# Fitting a helical minibinder to holo-ACP synthase

The surface of holo-ACP synthase covered by this binder was a stretch of beta strands rich in valine and isoleucine, bordered by loops carrying lysine and glutamate. A 90-residue minibinder lay across it, making contact through its second and third helices.

Target sequence: MNITNSKKMAVGVDIVENKRVKLRDRFIKRILSNNELNIFLMLLTKKRKIEFLAGRWACKEAIYKVVSKNFEFANIDIGYDENGTPIVQTKGLEAISVSISHEKKYTIAIAIL

Starting binder sequence: GEFYRLNDEFYRVADEFYRAVDENRSNEEIYDLVVEAARTLARMIDVANRTRGPEAPEIVRLVYEAAYKLVAMMDLAKRVIRENRRRAAQ

Predicted complex (target, then binder):
């Protein structure tokens, strides 16, 4: 364990298998912020809902690997910039860059600080 | 050591990804290579987080280079897959 302030630049990667994502209310509320839940509820199809939830889950797992303390995923708010690119809007975490991609089987997220 | 072998593996997978794109392989094959690269990078990060000593700064730099490469691969895969689907719909 390193207790000095000698901090490496932090990168986190997470991969979610989409079929493992279930649309259970308790799980959704544990992962999504209030803003993200509003977006999620407006999505028209189950496929889009699963993709969104998988993306946010993978992204928050990647962020968790970057941040040195515990947090609840629902307290992390990931929005979009003017180009539609995901950005971390949570105060104190804005410097973390994230990227998310989706395909039929897998969702990949990377967080770079 | 183990880190440099993983770094070599990451770039070998990246090279195969670009060949798969150039050869217009299936969307599944193209994306599976991005997934493989992502898994390799995850292992590189794990090794880098456990590394102390004079090699640590170089290893951290190499992780960031691979991370930005993975982001570029993810972006290209998204564009290629979207275009392939658009052409199939015509």

All structures and binding effects described here were computed, and none was measured.

At the start, binder helix 2 placed Y31 against target S101, H102, E103, Y106 and I108, then ran past target I15, V13 and V11. Helix 3 set Y64 against target M9, A10, V11 and I112, and M74 against target S99, I100, S101, I108 and I110. Salt bridges joined binder E28 to target K105 and binder R85 to target E103.

Every mutation below was made in the binder. Each round was built on and compared with the baseline, meaning the best design up to that point.

## The strand face and its borders

Round 1 introduced A48Y+M74S, and predicted affinity decreased sharply. Binder M74 had spread across the target strands, whereas serine offered only a hydrogen bond to target S101. Binder Y48 reached target M9 and binder L70 settled onto target I110, but binder Y31 lost its hydrogen bond to the backbone of target Y106. The gains probably could not replace the nonpolar surface that methionine had buried.

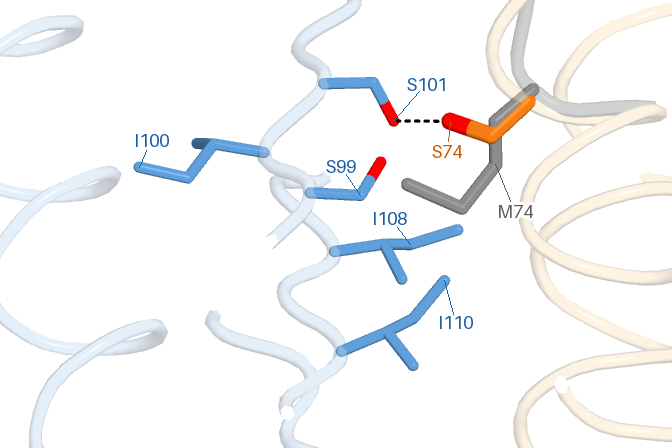
M74S beside target S99, I100, S101, I108 and I110, with the old side chain gray, the new one orange and target residues blue. The close-ups each come from a single predicted structure, whose polar contacts are dashed; the text follows the consensus of the predictions, so the two can differ.

In round 2, R39H+N49P ranked lower. Histidine rested on target I15 as arginine had, and proline gave up only the glancing contact of binder N49 with target K8. Those contacts explained little. Proline lacks the backbone NH needed for helical hydrogen bonding, so it may have disturbed helix 2.

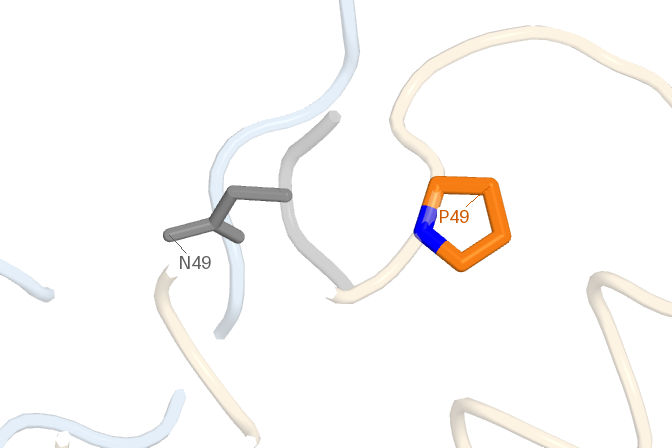
N49P, with the old binder laid onto the new pose and no target residue near enough to draw.

Round 3 tried I45Y+L70Y, which was far inferior by the score. Binder I45 had sat on target V11, and binder L70 had just grazed target I110. The mutant could not be placed reliably, so its contacts were unknown. Two added rings may have been too bulky for helices lying close to a sheet.

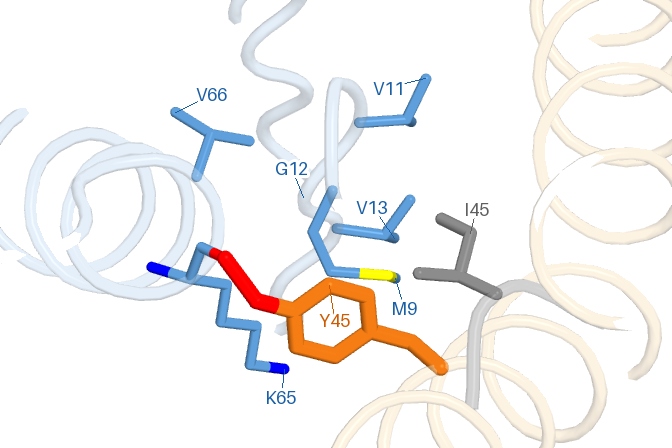
I45Y with target M9, V11, G12, V13, K65 and V66.

With Y64M+I81M in round 4, the design ranked much lower. Binder M81 still leaned on target E103, but M64 touched only target V11. Gone were the tyrosine's contacts with target M9, A10 and I112 and its hydrogen bond to the A10 backbone. Losing the broad ring and its hydroxyl seemed the likelier cause.

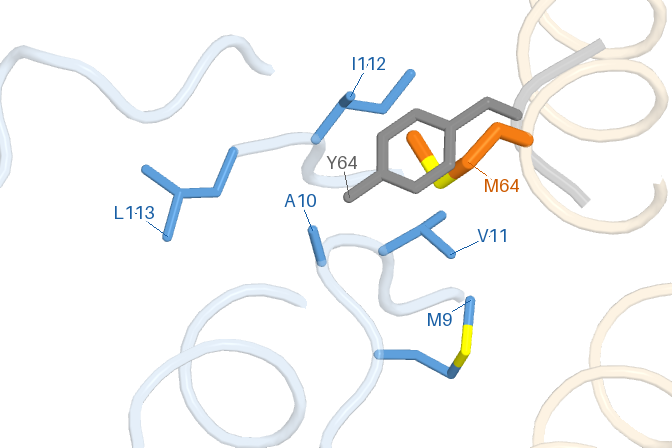
Y64M among target M9, A10, V11, I112 and L113.

## Around the target's 103–105 loop and along the strands

Round 5 brought Y31F+K69V, and predicted affinity increased. Binder F31 lay against target S101, H102, E103, Y106 and I108, without the hydrogen bonds tyrosine had made to S101 and Y106. A partly buried hydroxyl must pay for shedding water, so those bonds may have been worth little. Binder position 69 had no consistent target contact before or after, although an indirect contribution could not be excluded. Both mutations entered the baseline.

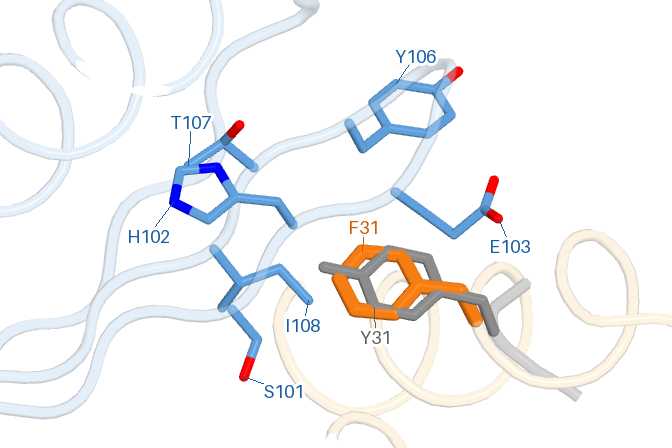
Y31F against target S101, H102, E103, Y106, T107 and I108.

V35I+M74R, in round 6, was expected to hurt badly. Binder V35 had fitted among target I15, Y106 and I108, and binder M74 had also covered I108. No trustworthy arrangement emerged for the mutant. A charge on this largely nonpolar patch was a plausible problem, as was crowding by the larger isoleucine.

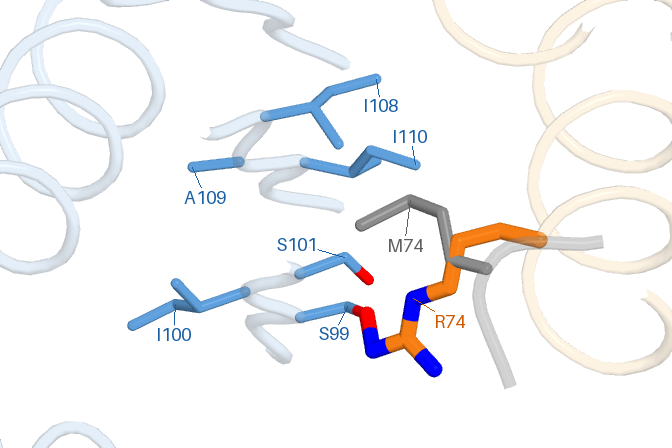
M74R with target S99, I100, S101, I108, A109 and I110.

Round 7 paired E28W+T51Q and ranked lower than the baseline. Tryptophan gave up binder E28's salt bridge with target K105 and found no lasting partner, while binder V35 slipped off target I15. Binder loop position 51 had no regular contact in either form, which pointed toward the lost charge pair.

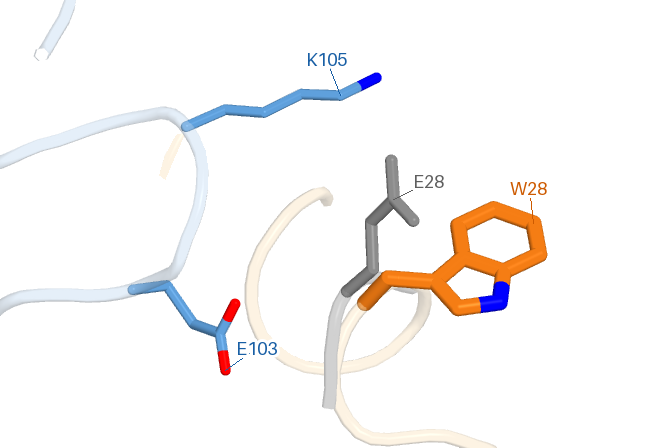
E28W near target E103 and K105.

Predicted affinity decreased with E28Y+I45T in round 8. Binder Y28 touched and hydrogen-bonded to target K104, replacing the salt bridge to target K105. Binder T45 kept isoleucine's contacts with target M9 and V11, but with a smaller, more polar side chain. Either exchange could have been costly, and new contacts from binder V63 to target V11 and binder Y64 to the target L113 backbone did not compensate.

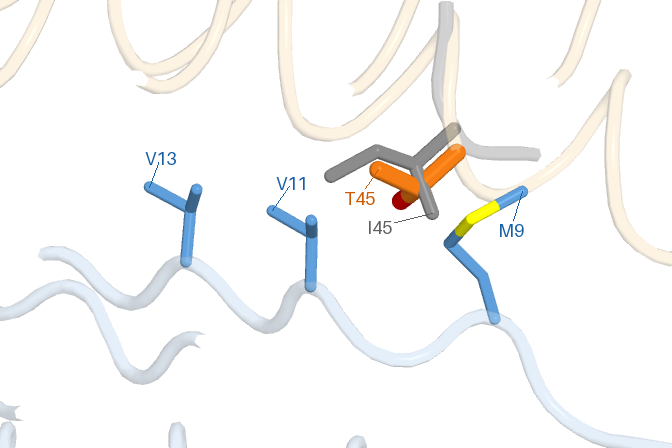
I45T beside target M9, V11 and V13.

In round 9, R39Y+I45T was inferior by the score. Binder Y39 stayed on target I15, but T45 held only target V11, losing M9, and binder V35 left I15. Helix 3 gained contacts with target V11, I112 and L113. Two losses sharing I45T suggested that this nonpolar spot preferred isoleucine, although threonine was never tested alone.

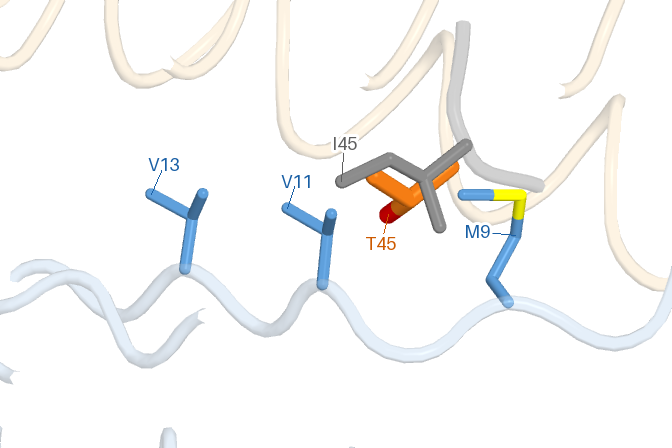
I45T shown with target M9, V11 and V13.

Round 10 made E28D+V63F, with a large decrease in predicted affinity. The shorter aspartate lost the bridge to target K105 and sat near the like charge of target E103, so reach apparently mattered as well as charge. Binder F63 touched target V11 where valine had touched M9, and binder N49 lost a hydrogen bond to the target M9 backbone. Both ends of the interface may therefore have suffered.

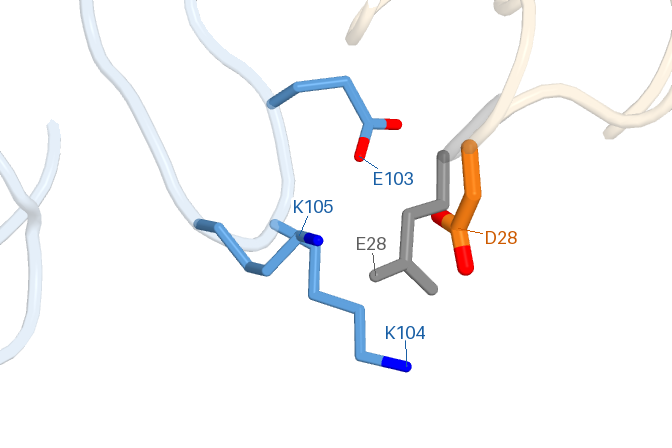
E28D next to target E103, K104 and K105.

The round 11 design, F31L+M74Y, ranked far lower. Binder F31 and M74 had both covered target S101 and I108, and with both replaced the binding geometry was too uncertain to read. Leucine may have covered too little, or the rigid tyrosine may have failed to fit where methionine could bend.

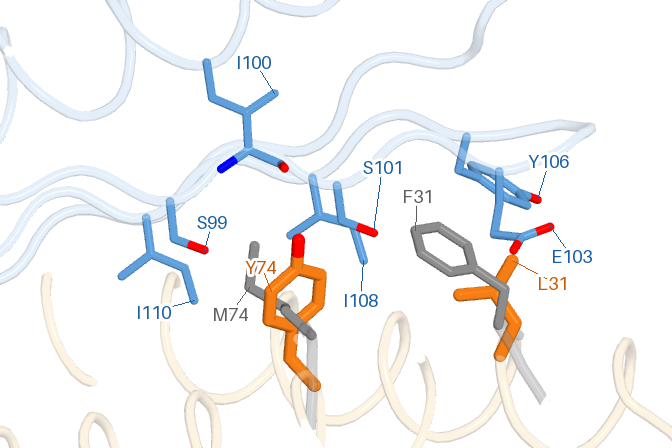
M74Y and F31L with target S99, I100, S101, E103, Y106, I108 and I110.

## The target's N-terminal strand and loop

Round 12 tested A42Q+V60A, which was superior by the score. Binder A42 had made no stable contact, but glutamine reached target V13, lying against it and hydrogen-bonding to its backbone. Exposed backbone groups on a strand are natural partners for a side-chain amide, making this an attractive explanation. However, binder A60 kept its contact with target M9 and binder A67 gained target I112, so the smaller residue at 60 may also have helped helix 3 settle. Both mutations were carried into the baseline.

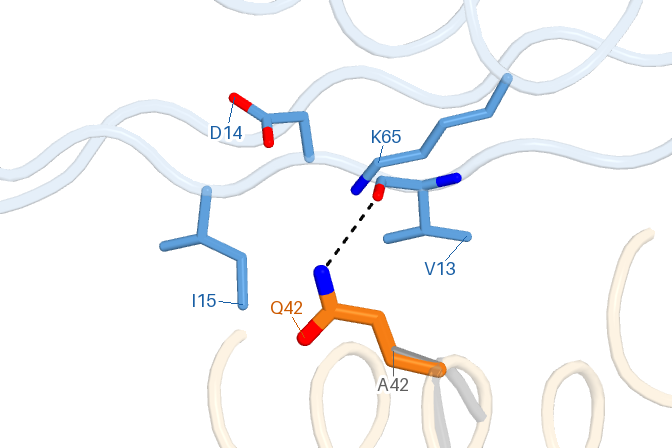
A42Q alongside target V13, D14, I15 and K65.

In round 13, A38Y+R52W was expected to hurt considerably. Binder A38 had tucked against target I15 and I108, and tyrosine added V13 and D14. Around it, however, binder V35, R39 and L41 lost target Y106, I15 and V13, respectively. The ring seemed to displace its neighbors, even though binder Q42 gained a hydrogen bond to target K65. Binder position 52 engaged the target in neither form.

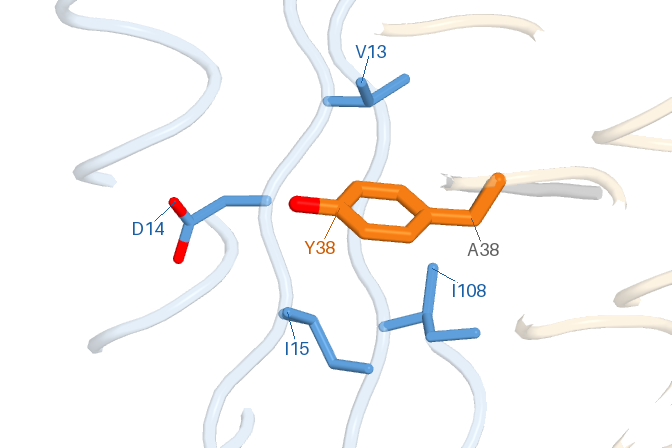
A38Y among target V13, D14, I15 and I108.

N49E+P54G left predicted affinity about unchanged in round 14, and the baseline stayed. Like asparagine, binder E49 touched target K8 and M9 and hydrogen-bonded to the M9 backbone, which probably explained the tolerance. Binder loop position 54 remained without a partner. Binder Y64 and A67 both lost target I112, with no evident net cost.

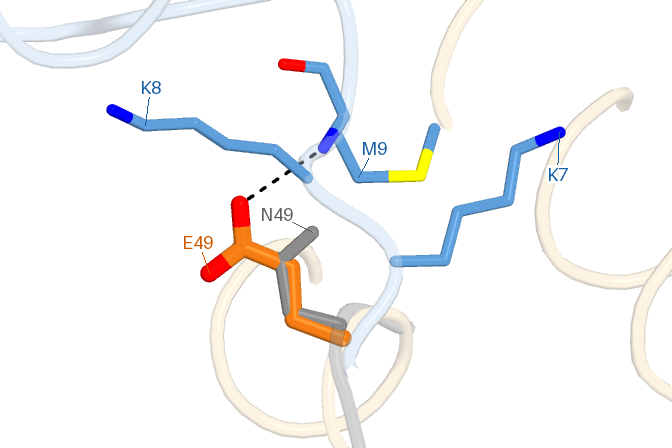
N49E beside target K7, K8 and M9.

## Where the two helices meet the sheet

Round 15 combined N49Y+M74R and ranked much lower. Binder R74 hydrogen-bonded to target S99 and S101 but abandoned methionine's contacts with target I100, I108 and I110. Binder Y49 still touched target M9, without the backbone bond or the K8 contact. Binder F31 and V35 also lost contacts, and gains elsewhere, including a salt bridge from binder D46 to target K65, did not rescue the design. As with serine, polar bonds at binder 74 seemed a poor substitute for nonpolar coverage.

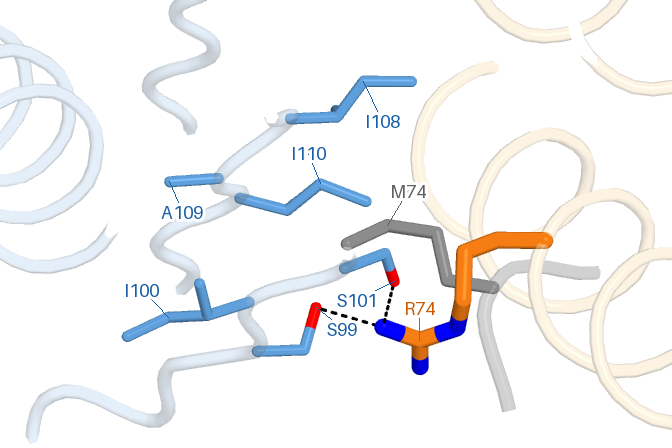
M74R over target S99, I100, S101, I108, A109 and I110.

For V35W+Y64W in round 16, predicted affinity decreased steeply. Binder V35 had nestled among target I15, Y106 and I108, while binder Y64 had supplied both packing and a bond to the target A10 backbone. The mutant yielded no dependable placement, so overcrowding by tryptophan remained a guess.

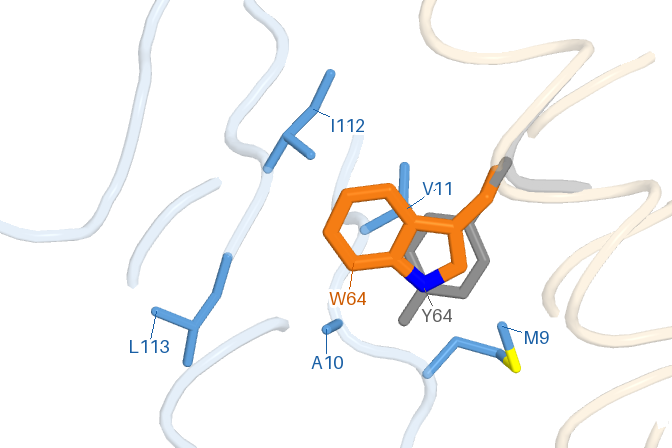
Y64W with target M9, A10, V11, I112 and L113.

Round 17, R39T+T51W, ranked about level with the baseline and was not kept. Threonine only brushed target I15, where arginine had rested, and binder position 51 still had no persistent contact. This suggested that binder R39 contributed little, and that the partner mutations might have mattered more in rounds 2 and 9.

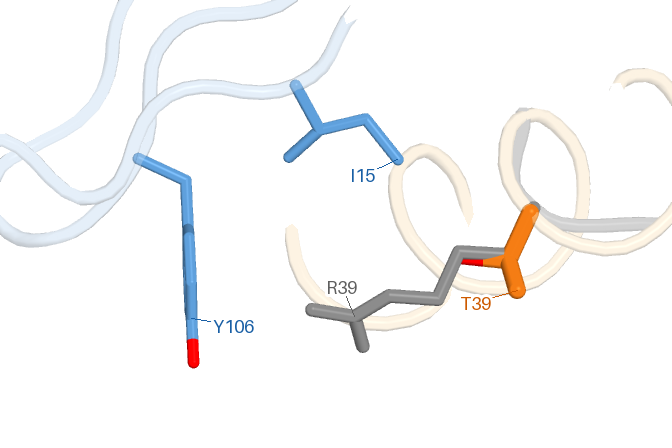
R39T near target I15 and Y106.

In round 18, R39I+A67L was far inferior by the score. Binder I39 skimmed target I15 much as threonine had, directing suspicion toward position 67. There, leucine added target I110 to alanine's contacts with V11 and I112, but binder Y64 lost its packing against target A10 and I112, and binder V35 left target I15. Despite gains such as a salt bridge from binder D32 to target K105, the extra bulk probably disturbed the seating of helix 3.

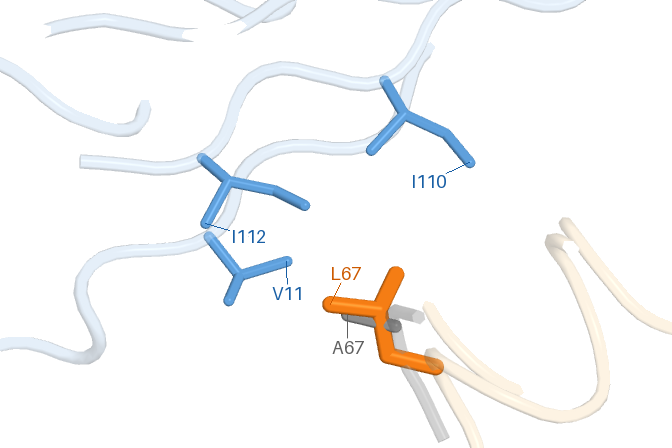
A67L against target V11, I110 and I112.

## The interface as a whole

The best design was the one from round 12, carrying Y31F+K69V+A42Q+V60A. It ranked far higher than the starting binder, and its interface was predicted with confidence.

Final binder sequence: GEFYRLNDEFYRVADEFYRAVDENRSNEEIFDLVVEAARTLQRMIDVANRTRGPEAPEIARLVYEAAYVLVAMMDLAKRVIRENRRRAAQ

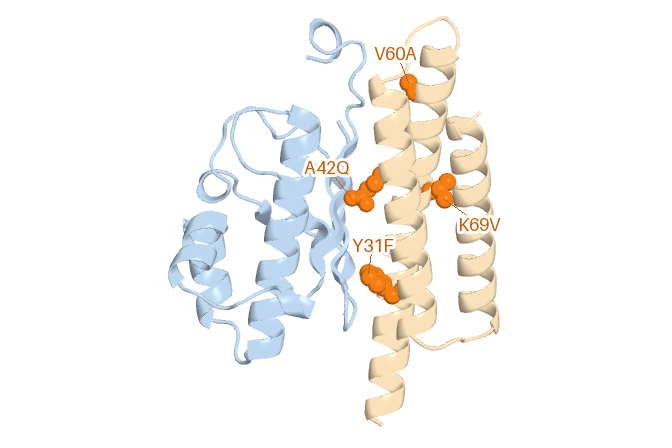
The whole final complex, with the target pale blue, the binder pale orange and side chains that differ from the start as orange spheres.

Because mutations came in pairs, the preferences of individual positions remained inferences. The predictions favored three broad binder anchors: phenylalanine at 31 beside target H102 and Y106, flexible methionine at 74 over target I108 and I110, and tyrosine at 64 covering target M9 and V11 while bonding to the A10 backbone. Between them, they favored modest nonpolar side chains, with valine at binder 35, isoleucine at 45 and alanine at 38 and 67.

At the rim, the predictions favored polar groups that reached a partner: binder glutamate 28 for target K105, glutamine 42 for the target V13 backbone, and asparagine or glutamate 49 for the target M9 backbone. The salt bridge from binder R85 to target E103 was retained but never tested. The predictions argued against polar replacements at binder 74, proline within helix 2, a shortened acid at 28, and bulky side chains that gained contacts at their neighbors' expense.